# Reshaping a nanobody against a SnoaL-like protein

Our target is a SnoaL-like domain-containing protein from Bacteroidota, possibly just one domain of it.

Target sequence: MENLKTFFQELYYNFNTRKIDLVIARMTDDVKWANGMEGGYVFRHKGVKEYWTRQFTMIRSNVTPLEIEQEKDLVKIKVHQVVHDLNETLLSDEIVYHYFRMRGDRIAGFDIGKAP

Starting nanobody, numbered sequentially along the chain: QVQLQESGGGLVQAGGSLRLSCAASAALSSFYMIGWYRQAPGKERAAAAAAFGNGNTVAADSVKGRFTISRDNAKNTVYLQMNSLKPEDTAVYYCAAKDRERLNQYYWGQGTQVTVSS

In silico complex, binder last:
């Protein structure tokens, strides 16, 4: 398995630079991805791509991984998330947790939450 | 359970104005984001305008300059002022809020119809 830290550092770099096809390539075909902007979930590669395409018409999110923990197939990542509108007006600056369910070397699920 | 109640929809002529209200059963400070989404016939529901916890707002390009979101924290109410309405603004408008603390928790109103006639 690729080094966990390197895998997620690249994942967030690609997301932050809006190279979403590279991020989606790290997901399983049947991925279930939390829709942090509209609630619920989007499914499969097409669902994620459509969701991020809509999101990028309104905001720019920059997500920095701070701490990475793994237990079996669950990866929990503490992140610093900063969100601006398209004119660089700050909308949000928070610490949140990203939860990834892995299947082999790909992401099968994603959820977002606050620290316990 | 947080509840959101929309009001203010209706029929209006193109070029006219409407003001939508969304009353929340919880303090607005308990939300990461609260705003307005709309679903036109045959289309997917999409964000129109939203307010974040710090008071700053975002709006879709299709409504910028015409729609203004504001809020009254004392009344736990968010408003959408819609000016210069066009027939393509015809949709069901939903108030929605993302909980600040709970994992991926959203609350949705039942929607209010806005119809813009030519």

Every structure and change in binding here comes from a computer prediction, and none is measured at the bench.

## F52S

We begin with F52S in the binder's CDR2, which is predicted to diminish binding sharply. F52 rests against the target's L91, and with serine the model finds no reliable pose. A small hydroxyl group is probably a poor substitute for an aromatic ring beside a leucine. The starting design remains the running best.

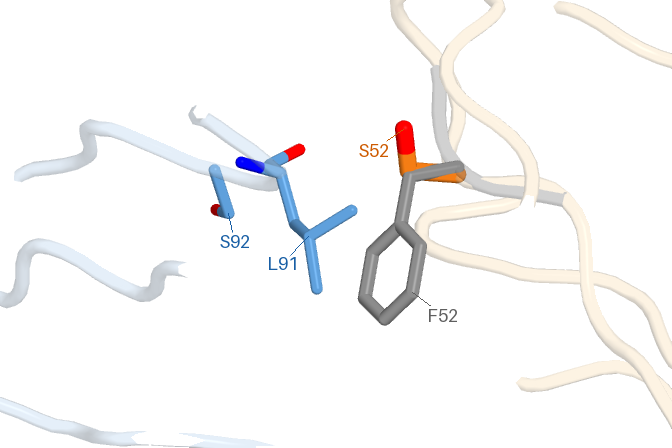
F52S near the target's L91 and S92, overlaid on the earlier pose, with the old side chain gray, the new one orange and the target's residues blue. The close-ups each come from a single predicted structure, whose polar contacts are dashed; only those that persist from model to model count as bonds in the text.

## R100P and N104A

With R100P and N104A in CDR3, the nanobody is far less likely to bind, by the model. R100 forms a salt bridge with the target's E94, and N104 hydrogen-bonds to the backbone of the target's G40. Neither new side chain can do those jobs, and proline also constrains the loop. No convincing pose emerges, and we cannot divide the blame.

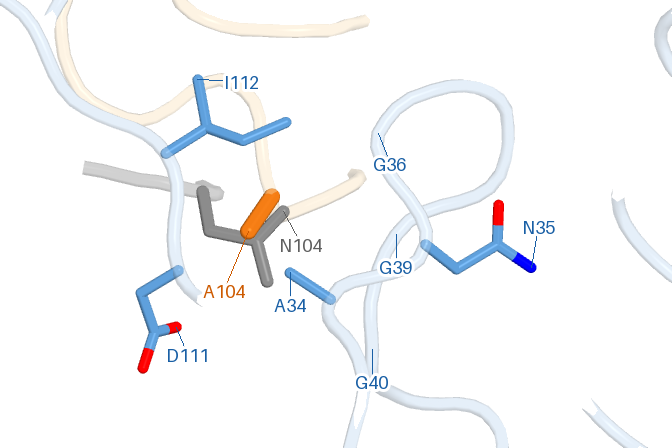
N104A overlaid on the earlier pose, near target residues including N35, G40 and I112.

## R102T

R102T, also in CDR3, is predicted to boost binding. The arginine has no lasting contact, whereas the threonine makes a backbone-to-backbone hydrogen bond with the target's K114. Next door, the binder's L103 trades the target's I112 for V96 and K114, and the binder's N104 bonds to the I112 backbone.

Because the new bond at 102 uses the main chain, the benefit may lie in how the loop settles, perhaps helped by removing a positive charge near a lysine. This design becomes the running best.

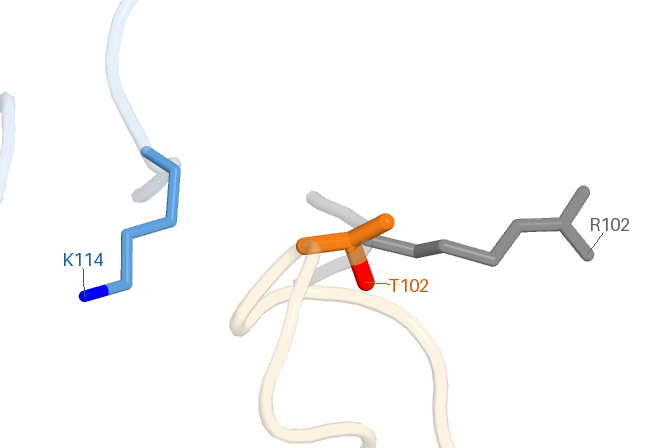
R102T beside the target's K114.

## N56A

Back in CDR2, N56A is expected to make a weaker binder than the running best. N56 lies against the target's T89 and hydrogen-bonds to the backbone of L90. Alanine gives up both for contact with the target's L91, which apparently does not repay the loss of the amide.

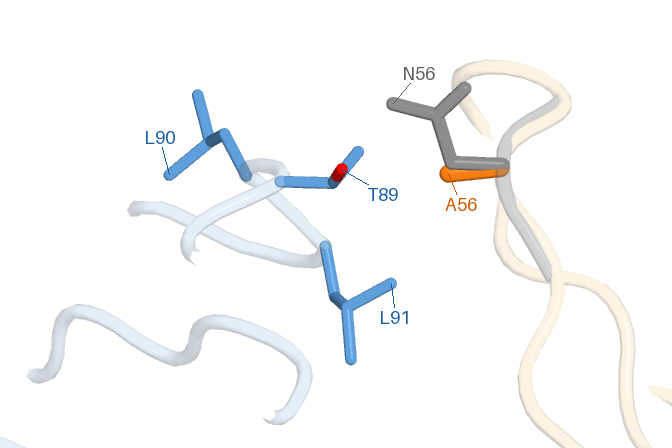
N56A with the target's T89, L90 and L91.

## N56G and Y106M

The design combining N56G with CDR3's Y106M is predicted to bind much more weakly. Glycine loses the hold on the target's T89 and L90 and only grazes L91. Methionine still covers the target's E38 and G39, but lacks tyrosine's hydrogen bonds to the G36 and M37 backbone. Either loss could matter.

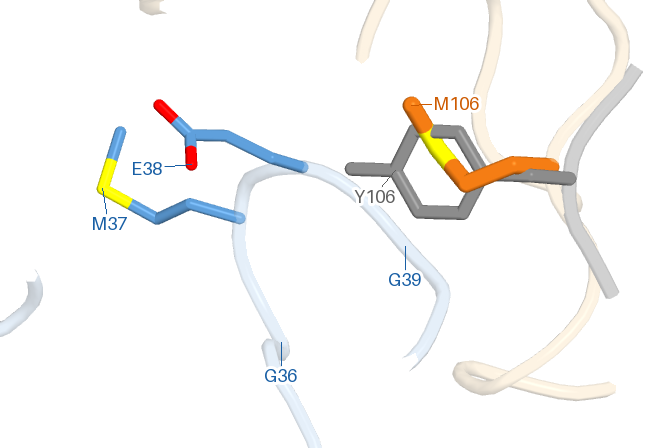
Y106M with the target's G36, M37, E38 and G39.

## N56D

N56D is far less likely to bind, by the model, which cannot place it with confidence. Aspartate is nearly the shape of asparagine, but it is charged and its side chain cannot donate a hydrogen bond. Together with alanine and glycine, this suggests that the target's L90 backbone wants a neutral donor. We keep N56.

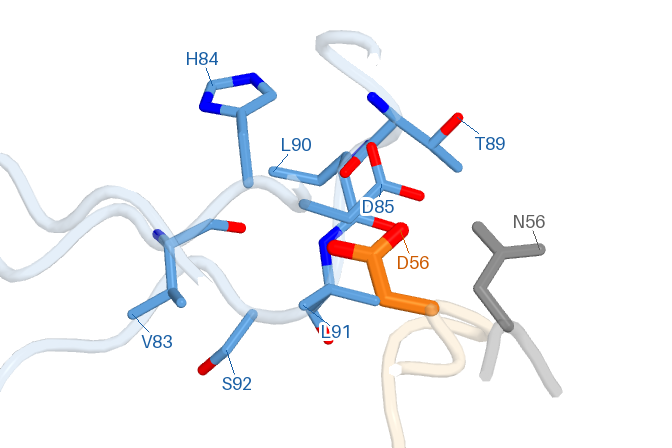
N56D overlaid on the earlier pose, near target residues including D85, T89, L90 and L91.

## M33F and Q105V

Pairing M33F in CDR1 with Q105V in CDR3 is expected to give a stronger binder. M33 leans on the target's M37, while phenylalanine merely brushes G36 and M37. Position 105 has no steady contact before or after.

The gains appear elsewhere: the binder's Y106 adds a hydrogen bond to the backbone of the target's N35, and framework residue W108 meets the target's E38. The effect may be indirect, through the positioning of CDR3, and neither replacement can claim it alone. Both join R102T in the running best.

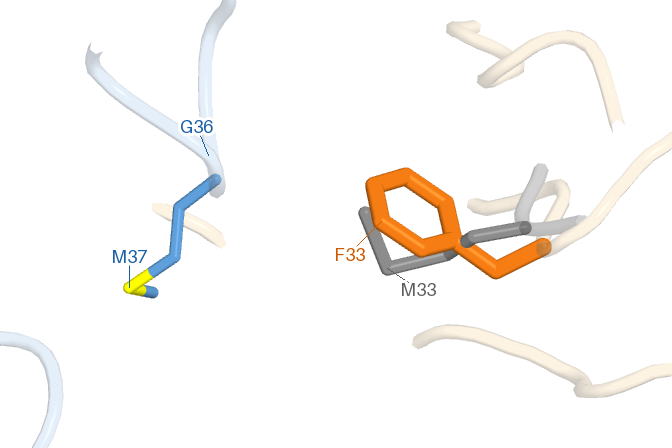
M33F beside the target's G36 and M37.

## L103N

For L103N in CDR3, the model predicts a steep fall in binding. Leucine nestles against the target's V96 and K114; asparagine instead touches G113 and bonds to the K114 backbone. Meanwhile the binder's N104 and Y106 lose their bonds to the target's I112 and N35. A new hydrogen bond seems poor compensation for a hydrophobic contact that may position the loop.

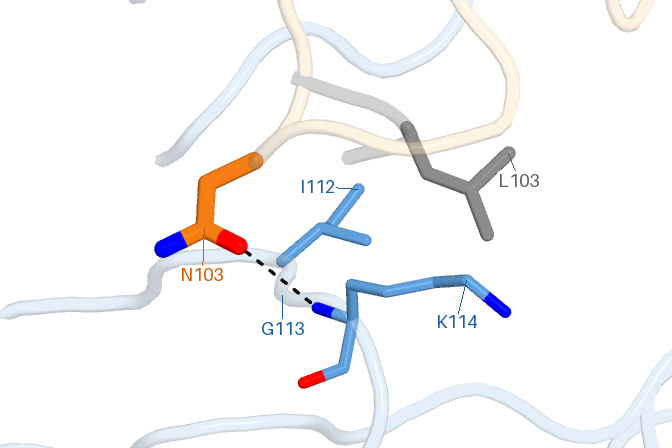
L103N near the target's I112, G113 and K114, with the old binder overlaid on the new pose.

## L103N and N104S

L103N together with N104S is also expected to be a much weaker binder. This time N103 reaches the target's V96 but not K114. The shorter S104 scarcely meets the target's I112, where asparagine bonds to the backbone. Since L103N alone already fares poorly, we learn little about serine's own effect.

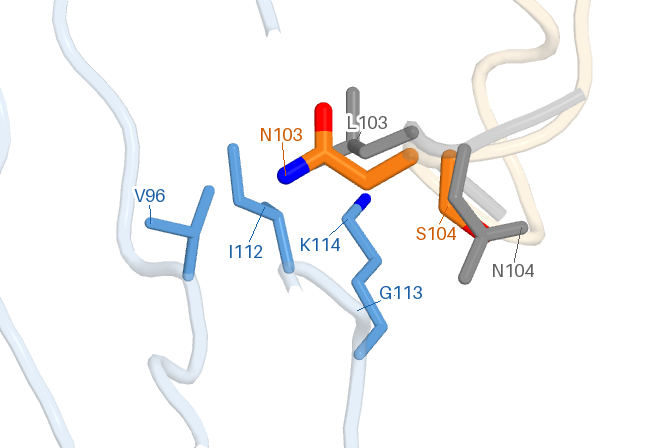
L103N and N104S with the target's V96, I112, G113 and K114.

## Y106D

Y106D is predicted to diminish binding greatly. Tyrosine lies across the target's G36, E38 and G39 and hydrogen-bonds to the backbone of N35 and G36. Aspartate keeps no steady contact, although the binder's V105 moves against E38 and G39. This glycine-rich stretch exposes its backbone, which likely suits a broad ring with a hydroxyl better than a short acid placed near a glutamate.

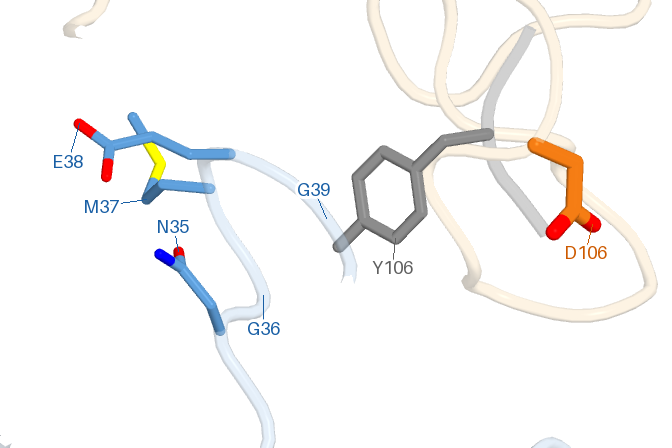
Y106D with the target's N35 through G39.

## G53S

G53S in CDR2 leaves predicted binding about the same. Neither glycine nor serine makes lasting contact with the target, so a small side chain seems tolerated here without adding anything. The running best keeps its glycine.

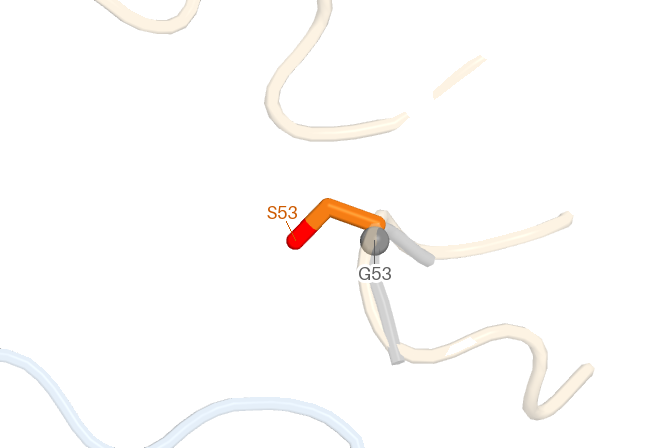
G53S, with no target residue close enough to draw.

## K98A and N104S

Making K98A and N104S in CDR3 yields a design predicted to bind far more weakly. Alanine loses the lysine's hydrogen bond to the backbone of the target's G36. S104 sits against G36, giving up asparagine's bond to the target's I112. The binder's V105 gains contacts along the target's G36 to E38, but Y106 loses its bonds to N35 and G36. The loop appears to rearrange, and either replacement could be responsible.

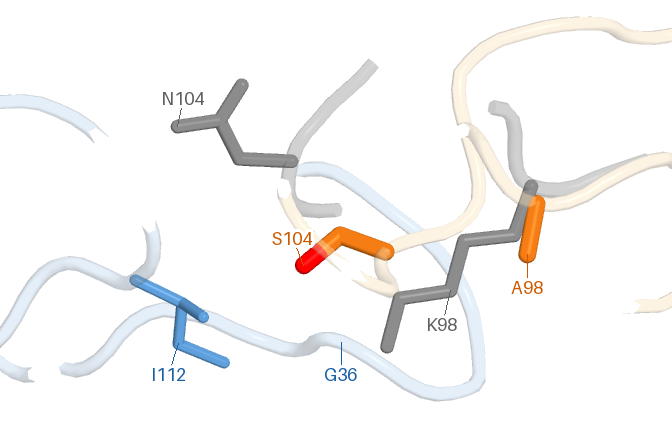
K98A and N104S near the target's G36 and I112, with the old binder overlaid on the new pose.

## I34V and L103N

With I34V in CDR1 alongside L103N, the nanobody is less likely to bind, by the model. Position 34 has no steady target contact as either residue. N103 leaves the target's V96 and K114 and only skims I112, and the binder's N104 switches its bond from the target's I112 to N35. The setback is milder than with L103N alone, though the contacts do not clearly say why.

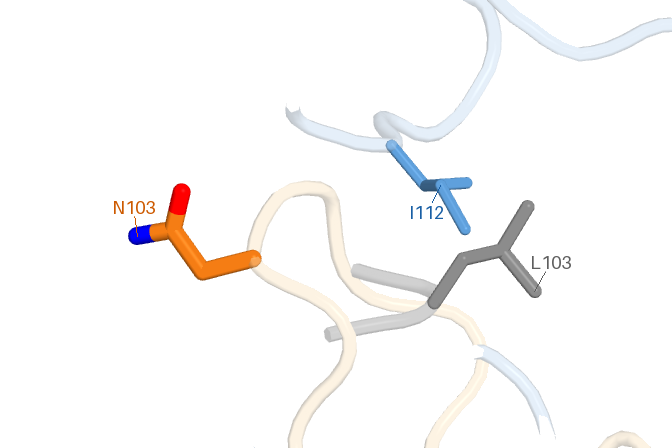
L103N near the target's I112, with the old binder overlaid on the new pose.

## G53S and L103N

G53S combined with L103N is expected to be a weaker binder than the running best. S53 again makes no steady contact, while N103 shifts to the target's I112 and G113, and the bond from the binder's N104 to I112 disappears. As G53S alone changes little, L103N is the likelier cause.

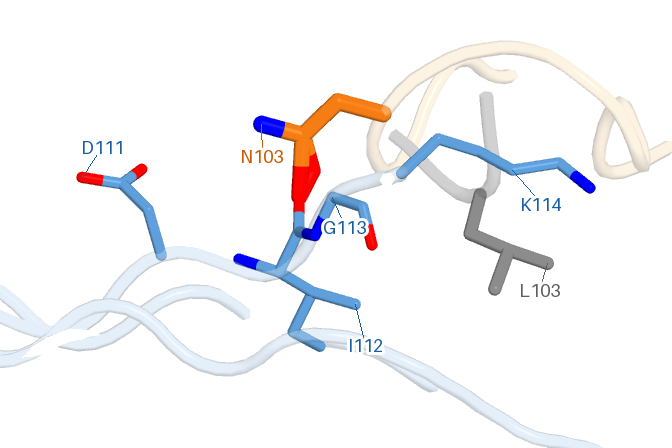
L103N near the target's D111 through K114, with the old binder overlaid on the new pose.

## V58I and A59S

V58I and A59S, neighbors in CDR2, are predicted to diminish binding. The binder's V58 fits against the target's M58 and L91; isoleucine keeps these and also reaches the target's I59. The binder's position 59 only lightly touches M58 either way. Farther off, the binder's W108 loses the target's E38. The local contacts do not explain the decline, and we cannot assign it to one replacement.

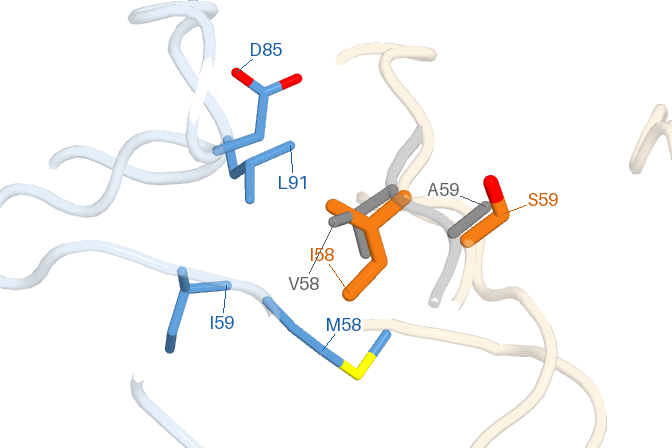
V58I and A59S with the target's M58, I59, D85 and L91.

## Y106K

Y106K is far less likely to bind, by the model, and no dependable pose is found. Lysine might look like a partner for the target's E38, but a flexible charged chain probably cannot reproduce tyrosine's flat surface and backbone bonds. Neither charge, then, stands in for the ring.

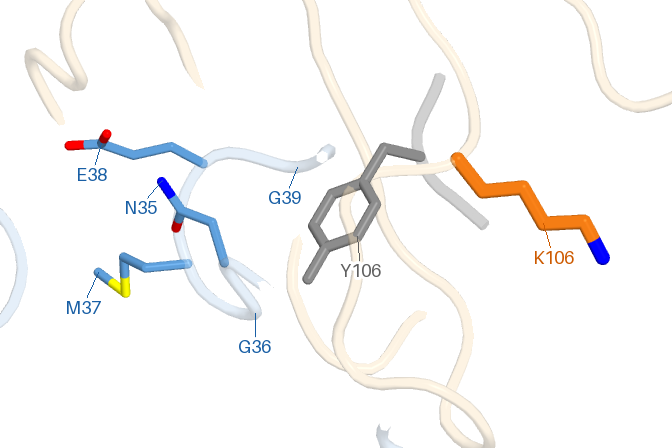
Y106K with the target's N35 through G39.

## L103Y

L103Y is predicted to bind much more weakly. Tyrosine keeps leucine's contacts with the target's V96 and K114 and adds I112 and G113. Yet the binder's N104 loses its bond to I112, just as with asparagine at 103, and framework residue Y37 loses the target's E38. I infer that leucine's particular size and shape seat the loop, and that touching more of the target is no substitute.

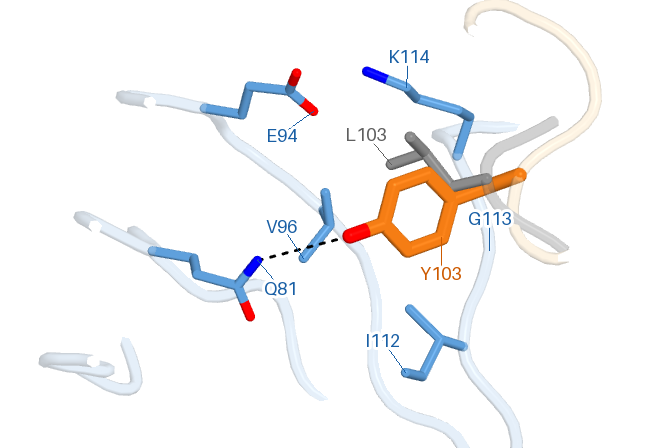
L103Y among target residues including V96, I112, G113 and K114.

## What this target wants

The best design overall carries M33F, R102T and Q105V. It is expected to be a much stronger binder than the start, although the model is only moderately confident in its interface.

Final sequence: QVQLQESGGGLVQAGGSLRLSCAASAALSSFYFIGWYRQAPGKERAAAAAAFGNGNTVAADSVKGRFTISRDNAKNTVYLQMNSLKPEDTAVYYCAAKDRETLNVYYWGQGTQVTVSS

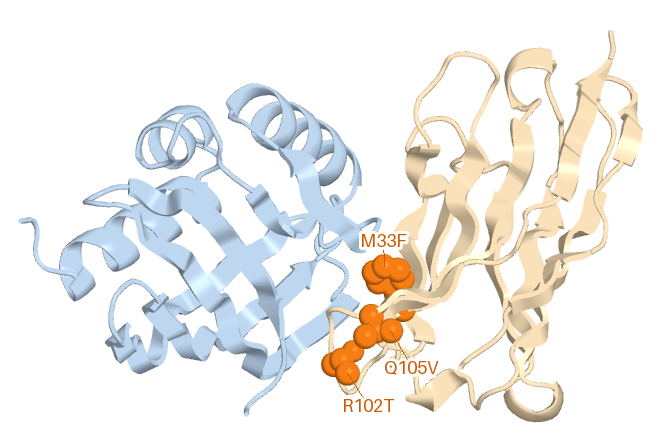
The final complex, with the target pale blue, the binder pale orange and the side chains that differ from the start as orange spheres.

In CDR3, the predictions favor tyrosine at 106, covering and hydrogen-bonding to the target's N35 to G39 stretch, and leucine at 103, against the target's V96 and K114. They prefer threonine to arginine at 102, and favor F33 and V105 as a pair. The best design also keeps K98 and N104, bonded to the backbone of the target's G36 and I112, and R100, salt-bridged to the target's E94. Those residues are only replaced in combinations, so their individual worth is less certain.

In CDR2, the predictions favor a large hydrophobic side chain at 52, against the target's L91, and a neutral amide at 56, by the L90 backbone. The binder's V58 adds nonpolar contact with the target's M58 and L91. Its Y32, Y37, A47, N54 and W108 complete the modelled interface but go untested.

The predictions argue against serine at 52, a smaller or acidic residue at 56, asparagine or tyrosine at 103, and a charge at 106. Above all, they favor a binder that keeps its hydrogen bonds to the target's exposed backbone, with closely fitting hydrophobic side chains beside them.